User: What is the target, and where does the binder sit?

Expert: It is the omega subunit of DNA-directed RNA polymerase from Planctomycetota, possibly just one domain. A nanobody sits against a patch of helices and an adjoining loop. Every structure and outcome here is a computed prediction, with no laboratory measurement behind it.

User: These are the sequences, each numbered sequentially rather than by an antibody scheme.

Target: MIEHKMKIEDAIRKAGGRFKLTTLIQKRLQELNKGAPSLVEMPGRAMIDVVLEEILQDKIQLVTDEELKNSLLQG

Starting nanobody: QVQLQESGGGLVQPGGSLRLSCAASGTRFIIYPMGWYRQAPGKERELVASITVGGSAEYAESVEGRFTISRDNVKNTLYLQMNSLKPEDTAMYYCRDYGYNSWGQGTQVTVSS

This is the structural model for those sequences.
Amino acid sequence: MIEHKMKIEDAIRKAGGRFKLTTLIQKRLQELNKGAPSLVEMPGRAMIDVVLEEILQDKIQLVTDEELKNSLLQG
Amino acid sequence: QVQLQESGGGLVQPGGSLRLSCAASGTRFIIYPMGWYRQAPGKERELVASITVGGSAEYAESVEGRFTISRDNVKNTLYLQMNSLKPEDTAMYYCRDYGYNSWGQGTQVTVSS
């Protein structure tokens, strides 16, 4: 629990806020569920833990707000 | 799906410079790490340089100090500035987006007298 809470607080900072973190997690989970490769080596770990680690290692970030709006409109 | 298009290769003399570009197109939600790879005839494709989303770069020992990787996350473009080119740098250079597992078609760099 303490480790998870500290990781979430760090991820919020890296994502640029709680809303952006939630959006990033949702989009990345969707991609992983469709078969996208994980960018970190965490065998046997839950998909959410993989996404958090990807954020903490600077492997993923949400696109700009304008590009995000355009991407959501297209699909 | 993100498509990658490399450009900027060519023929240069030893000691010369080239700047490679890789334009990414397509719909995206997430920005991923990217890298430049190269493959000389008869050799395996090797990592030249990679860059994180935050801009931290890593280089192969053979190019460190001569090549500079950079990116523009707004334009979704990756760059490789190649200085002090040597004949050993002759190869097809490929751009990779690690999240979409995408590669470009390659751009040829030939360093010869």
């Amino acid at each position: 629990m303490i480790e998870h809470k500290m990781k979430i607080e760090d991820a919020i900072r890296k994502a640029g806020g709680r809303f952006k973190l939630t959006t990033l997690i949702q989009k990345r989970l969707q991609e992983l569920n469709k078969g996208a490769p994980s960018l970190v080596e965490m065998p046997g770990r839950a998909m959410i833990d993989v996404v958090l680690e990807e954020i903490l290692q600077d492997k993923i970030q949400l696109v700009t707000d304008e590009e995000l709006k355009n991407s959501l409109l297209q699909g | 799906q993100v498509q990658l298009q490399e450009s900027g290769g060519g023929l240069v003399q030893p000691g010369g410079s080239l700047r490679l570009s890789c334009a990414a197109s397509g719909t995206r939600f997430i920005i991923y790490p990217m890298g430049w790879y190269r493959q000389a005839p008869g050799k395996e494709r090797e990592l030249v340089a990679s860059i994180t989303v935050g801009g931290s770069a890593e280089y192969a020992e053979s190019v460190e100090g001569r090549f500079t990787i950079s990116r523009d996350n707004v334009k979704n473009t990756l760059y490789l500035q190649m200085n002090s080119l040597k004949p050993e740098d002759t190869a097809m250079y490929y751009c990779r987006d690690y999240g979409y597992n995408s590669w470009g078609q390659g751009t040829q760099v030939t360093v010869s007298s």

How do they meet?

Expert: The nanobody's CDR1 and CDR2 follow the target loop, with backbone hydrogen bonds from binder F29, I31 and V53 to target V63, Q61 and D58, respectively. CDR1 side chains also reach the helix carrying target L24, K27, R28 and E31. This nanobody is the initial working design.

User: Binder Y32, in CDR1, hydrogen-bonds to target E31 and rests against L39 and I60. Does Y32->F make a better or worse binder?

Expert: Neither; it is predicted to be comparable, so Y32 stays. Phenylalanine loses the hydrogen bond but contacts target R28, L39 and I60, suggesting the hydroxyl is dispensable.

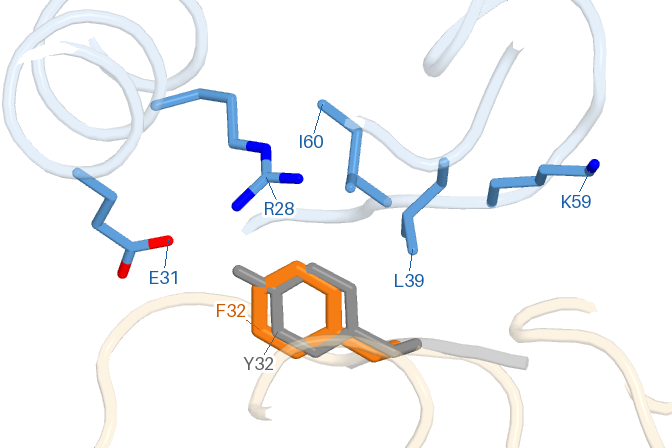
Y32->F near target R28, E31, L39 and I60, with the old side chain gray, the new one orange and target residues blue. The close-ups each come from a single predicted structure, whose polar contacts are dashed; the text follows the consensus of the predictions, so the two can differ.

User: Characterise Y32->N, replacing that same ring with a short amide.

Expert: Impaired binding is predicted. The pose shifts, asparagine bonds to the backbone of target Q61 and V63, and binder V53 loses its bond to target D58. The ring probably helps seat the binder.

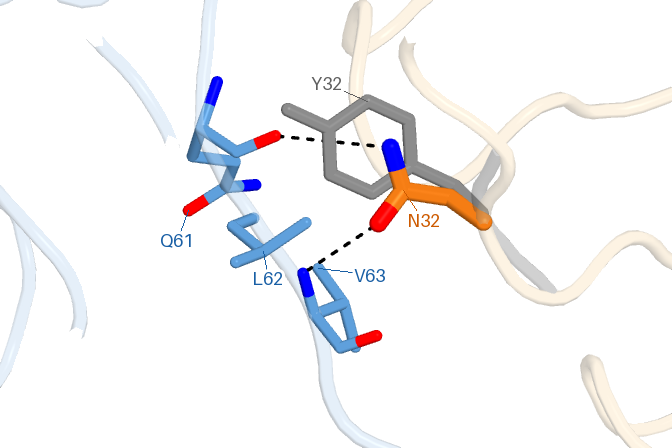
Y32->N near target Q61, L62 and V63, with the old binder laid onto the new pose.

User: Binder P33 lies against target K59. What consequence does P33->A have?

Expert: Essentially none in the prediction, so proline stays. Alanine's backbone bonds to target K59, and binder T52 and G54 bond to target D58, but binder Y32 leaves target L39. These shifts may cancel.

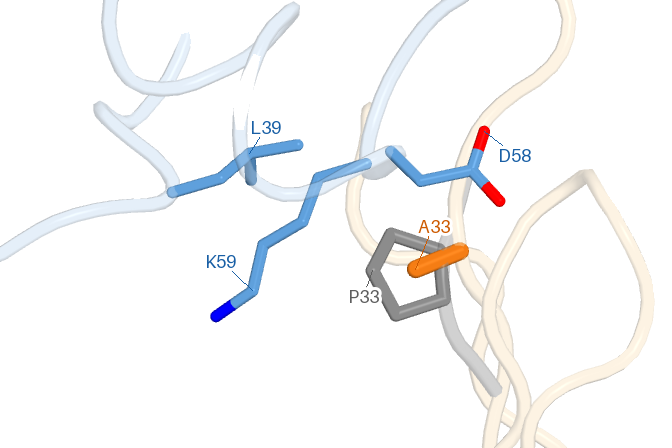
P33->A near target L39, D58 and K59.

User: Binder I31 touches target V63 and bonds to Q61's backbone, while G99, in CDR3, has no steady contact. Is I31->P with G99->M a gain, a loss or neutral?

Expert: A large predicted loss, with no reliable pose. Proline lacks a backbone NH, which could disrupt pairing with target Q61, though the two changes cannot be separated.

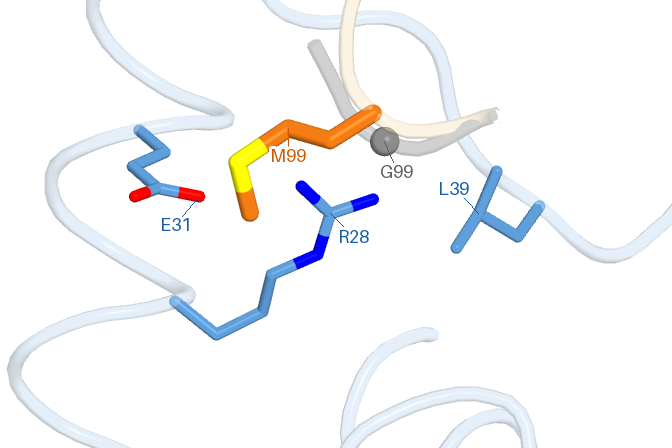
G99->M near target R28, E31 and L39, with the mutant laid onto the earlier design's pose.

User: What is expected of G99->S alone, at that unengaged position?

Expert: Likely comparable binding, so glycine stays. Serine grazes target A36 and P37, and binder Y100 meets target A36, apparently too peripherally to matter.

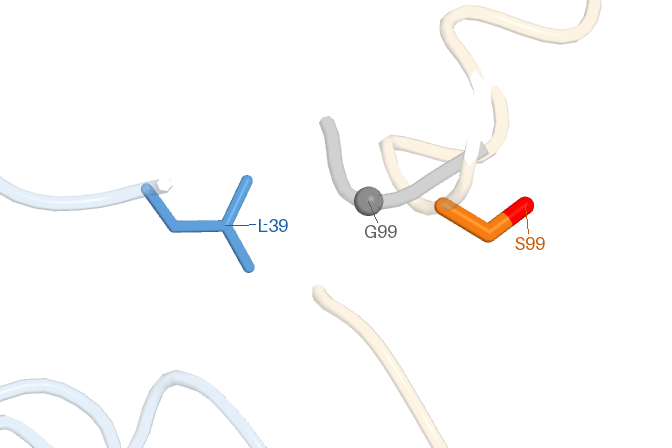
G99->S near target L39.

User: Binder F29 leans on target K27 and bonds to V63's backbone. Is F29->V better or worse?

Expert: Neither, by prediction, and it is not kept. Valine preserves both interactions, so the ring seems unnecessary.

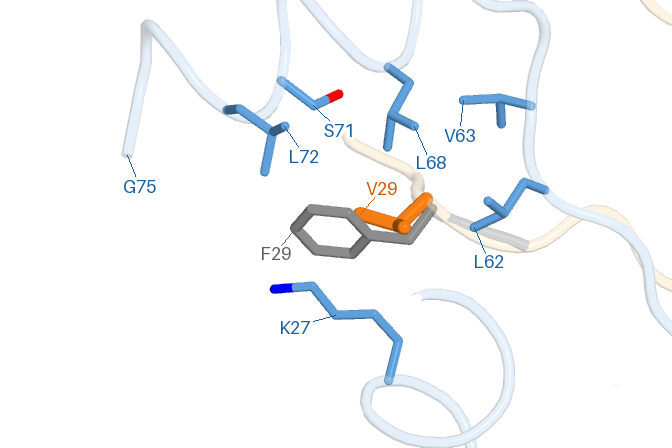
F29->V near target K27, V63 and L68.

User: Characterise F29->H at the same spot by target K27 and V63.

Expert: Improved binding is predicted, and this mutant becomes the working design. Histidine keeps the backbone bond and hydrogen-bonds to target D65, while binder I31 and framework N73 gain contacts with target Q61. A less hydrophobic residue may suit this spot between charged side chains.

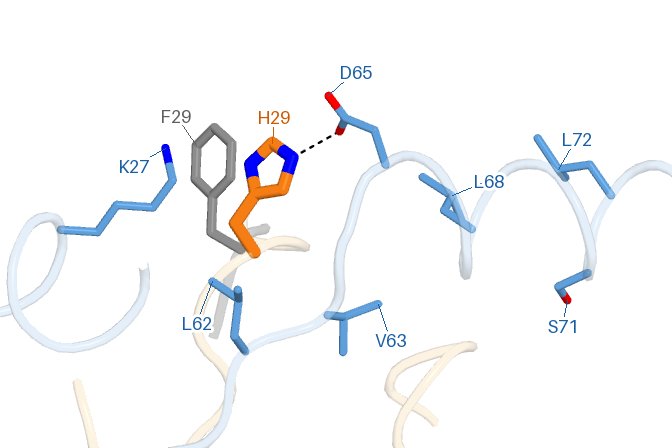
F29->H near target K27, V63 and D65.

User: Binder G54, in CDR2, brushes target D58, and Y100 has no steady contact. What follows from G54->D with Y100->N?

Expert: Predicted binding becomes much weaker. The aspartate presses against target D58, asparagine stays unengaged, and binder N73 loses its bond to target Q61. Charge repulsion is plausible, but neither change is isolated.

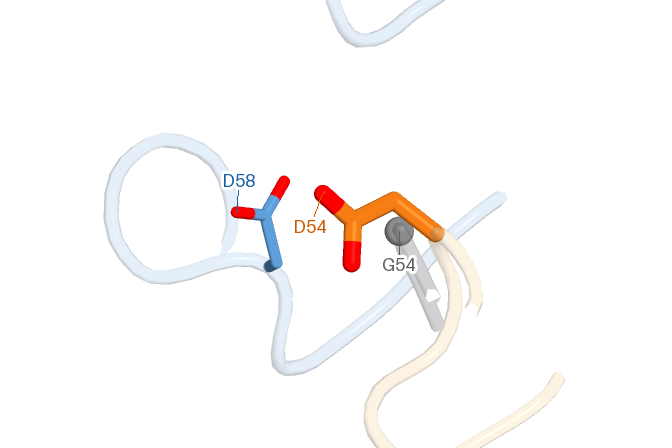
G54->D beside target D58.

User: Binder I30 nestles among target L24, K27, R28 and I60. Is I30->Y a gain, a loss or neutral?

Expert: A large predicted loss, leaving no dependable pose. Tyrosine is probably too bulky for this pocket.

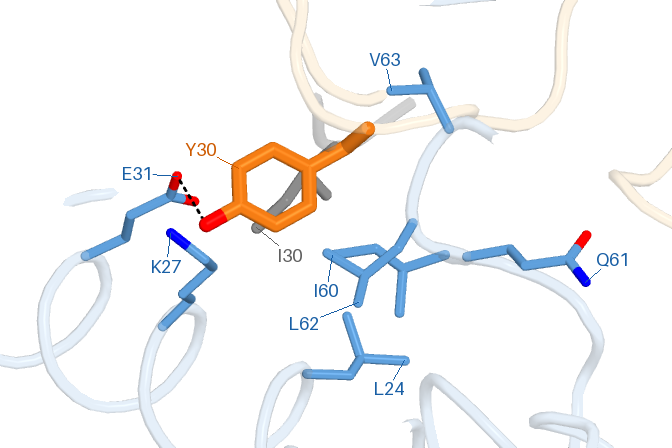
I30->Y near target L24, K27, E31 and I60.

User: Binder H29 bonds to target D65 and V63's backbone. How should H29->W compare with the working design?

Expert: Binding is likely impaired. Tryptophan keeps the backbone bond and contacts target K27 and L68, but the D65 bond goes, as does binder N73's to target Q61. Hydrophobic bulk seems unhelpful here.

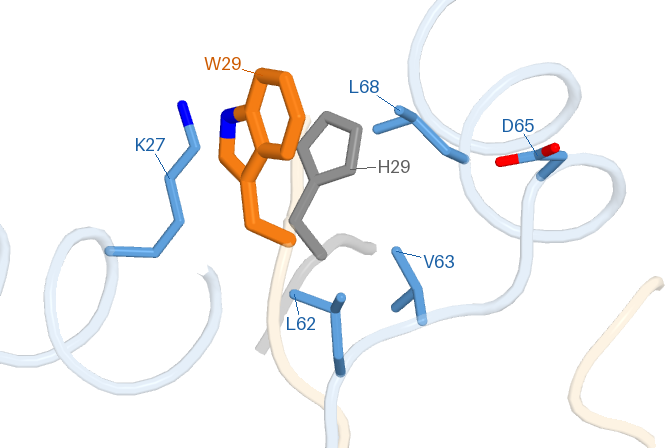
H29->W near target K27, V63, D65 and L68.

User: In binder I30's pocket by target L24 and I60, is I30->K better or worse?

Expert: Far worse in the prediction, which settles on no trustworthy pose. Lysine would presumably bury a charge in a hydrophobic spot flanked by positive target K27 and R28.

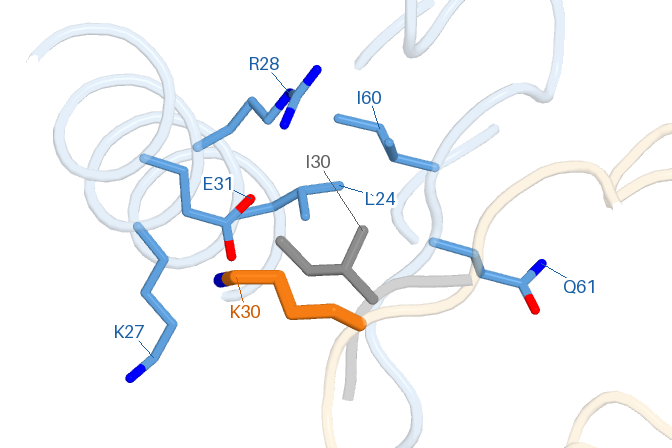
I30->K near target L24, K27, R28 and I60.

User: Binder T52, in CDR2, rests on target D58. Characterise T52->E.

Expert: Impaired binding is predicted, despite a new salt bridge with target K59. Losing the D58 contact and bringing a negative charge near that aspartate may outweigh it.

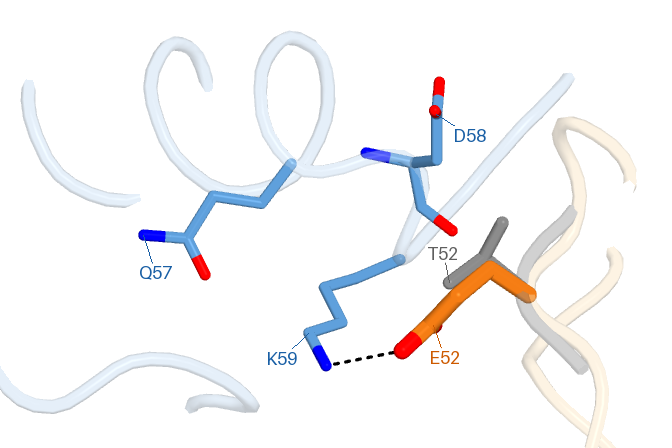
T52->E near target Q57, D58 and K59.

User: Binder I30 fills its pocket, and Y32 now bonds to target R28 as well as E31. What does I30->V with Y32->R do?

Expert: Modelled binding becomes much weaker. Valine still touches target L24, K27 and I60. Arginine forms a salt bridge with target E31 but abandons L39 and I60, and binder V53 loses its backbone bond. Lost ring packing may contribute, though either change could be responsible.

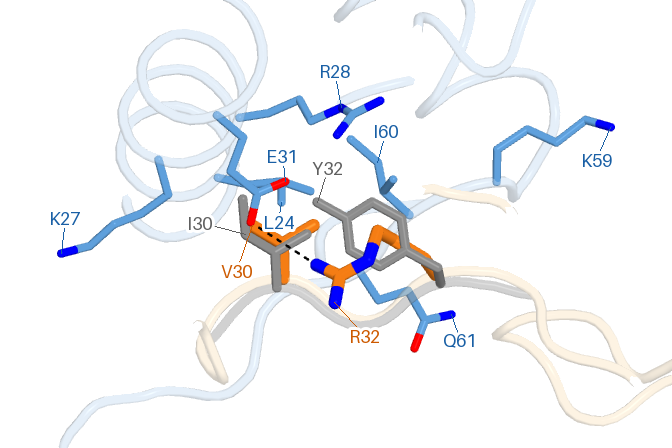
I30->V and Y32->R near target L24, R28, E31 and I60.

User: With binder I30 by target L24 and P33 against target K59, how would you label I30->K plus P33->T?

Expert: A large predicted loss, without a credible pose. Lysine alone does the same, so this says little about threonine.

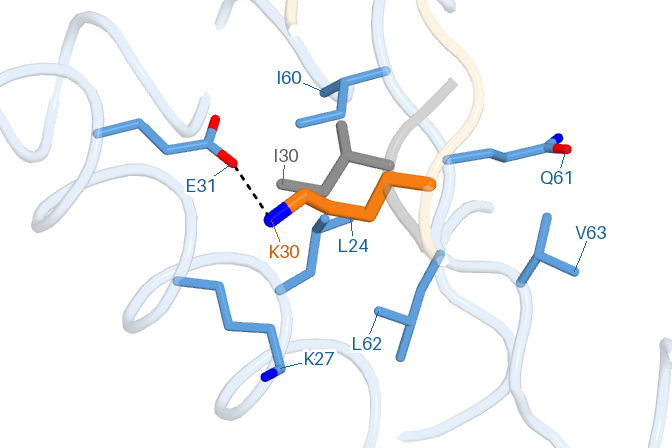
I30->K near target L24, K27, E31 and I60.

User: Binder Y32 covers target L39 and I60, and G54 skims target D58. What is expected of Y32->Q with G54->R?

Expert: Binding is likely far poorer, and no convincing pose emerges. Removing the ring may be the cause, but arginine's part is unknown.

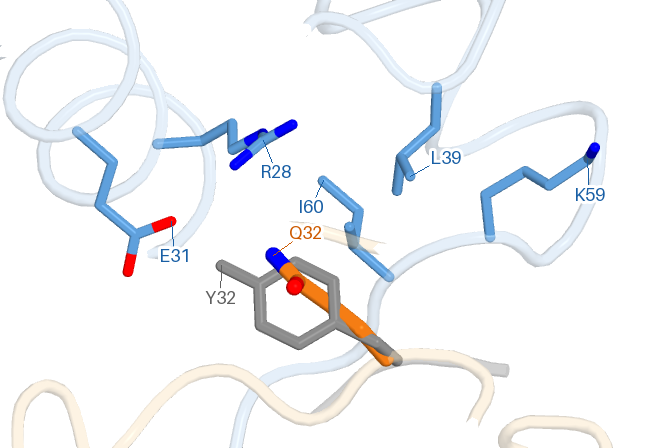
Y32->Q near target R28, E31, L39 and I60.

User: Is Y32->E alone better or worse, given tyrosine's bonds to target R28 and E31?

Expert: Far worse, as modelled. Glutamate pairs with target R28 but sits near negative E31 and gives up L39 and I60. Binder P33 and T52 lose their contacts too. Repulsion probably compounds the missing ring.

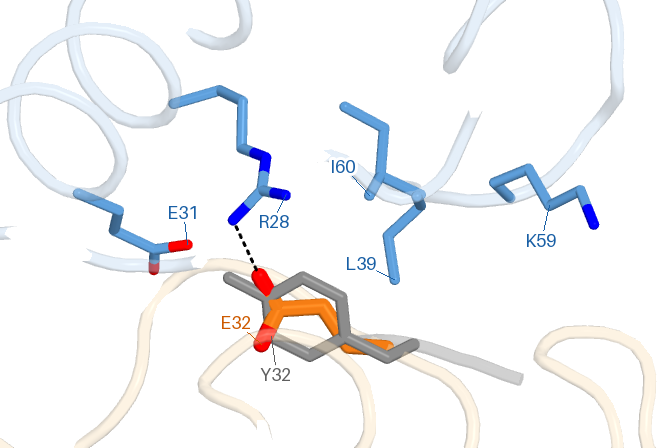
Y32->E near target R28, E31, L39 and I60.

User: Binder P33 touches target K59, and G99 now just reaches target L39. Characterise P33->I with G99->L.

Expert: Severely impaired binding is predicted. Isoleucine keeps the K59 contact and adds a backbone bond, leucine grazes target R28, E31, A36, P37 and L39, and binder N73 loses its bond to target Q61. These contacts do not explain so large a drop.

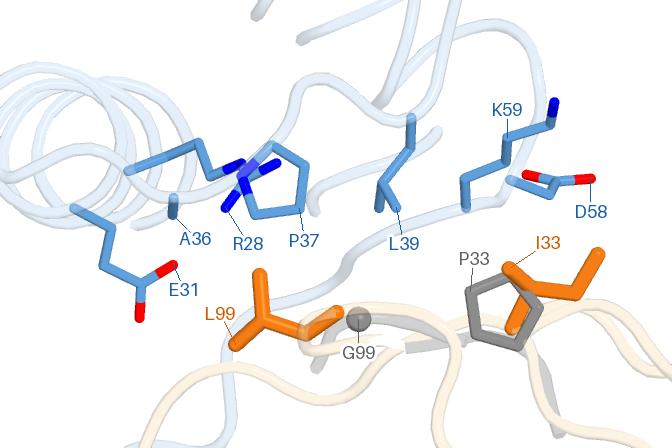
P33->I and G99->L near target R28, E31, L39 and K59.

User: Binder H29 bonds to target D65 and V63, and T52 lies on target D58. What consequence does H29->Q with T52->N have?

Expert: Predicted binding becomes stronger, and both changes enter the working design. Glutamine keeps those bonds and adds one to target K27, while asparagine stays on D58. Neutral amides may suit these charged surroundings, but neither can take sole credit.

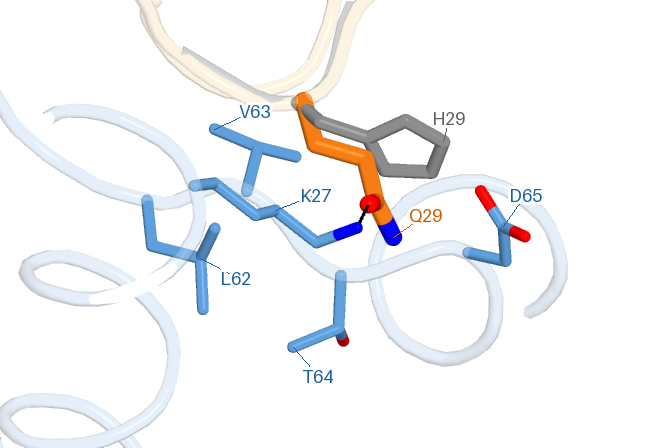
H29->Q near target K27, V63 and D65.

User: Binder Q29 bonds to target K27, D65 and V63's backbone. Is Q29->G a gain, a loss or neutral?

Expert: A predicted gain, and it is kept. Only the backbone bond to target V63 remains, so the side-chain bonds are evidently not required. Glycine might let CDR1 settle more comfortably, but the contacts do not show why it helps.

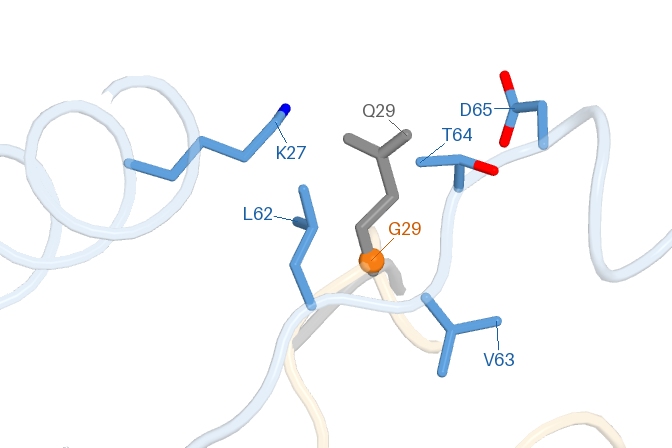
Q29->G near target K27, V63 and D65.

User: Which design is best overall?

Expert: The one carrying F29->G and T52->N, predicted to bind far better than the start, with a confidently modelled interface.

Its sequence: QVQLQESGGGLVQPGGSLRLSCAASGTRGIIYPMGWYRQAPGKERELVASINVGGSAEYAESVEGRFTISRDNVKNTLYLQMNSLKPEDTAMYYCRDYGYNSWGQGTQVTVSS

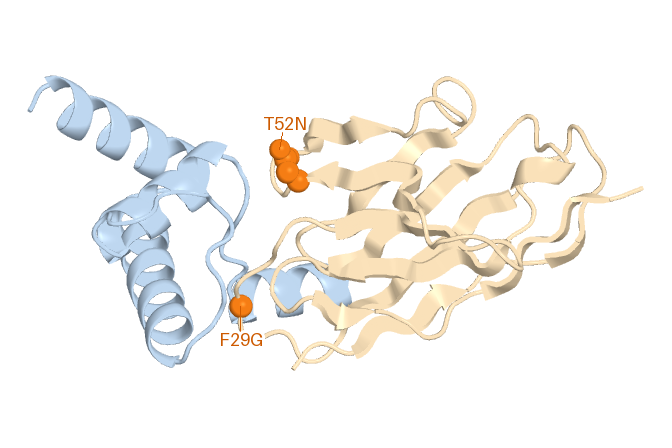
The final complex, with the target pale blue, the binder pale orange and side chains that differ from the start as orange spheres.

User: What does this target want from a binder?

Expert: The predictions favor backbone pairing along the target loop, from binder positions 29, 31 and 53 to target V63, Q61 and D58. They favor isoleucine at binder position 30, among target L24, K27, R28 and I60, and an aromatic ring at 32, over target L39 and I60. Glycine does best at 29, proline or alanine suits 33, and neutral threonine or asparagine fits at 52. In the best design, framework N73 also bonds to target Q61, and V74 touches target E67 and S71.

They disfavor tryptophan at 29, tyrosine or lysine at 30, trading the ring at 32 for a polar or charged side chain, and glutamate at 52. Proline at 31 and aspartate at 54 are suspect, though seen only alongside other changes. A new salt bridge is no guarantee, since every mutant that forms one is predicted to bind worse.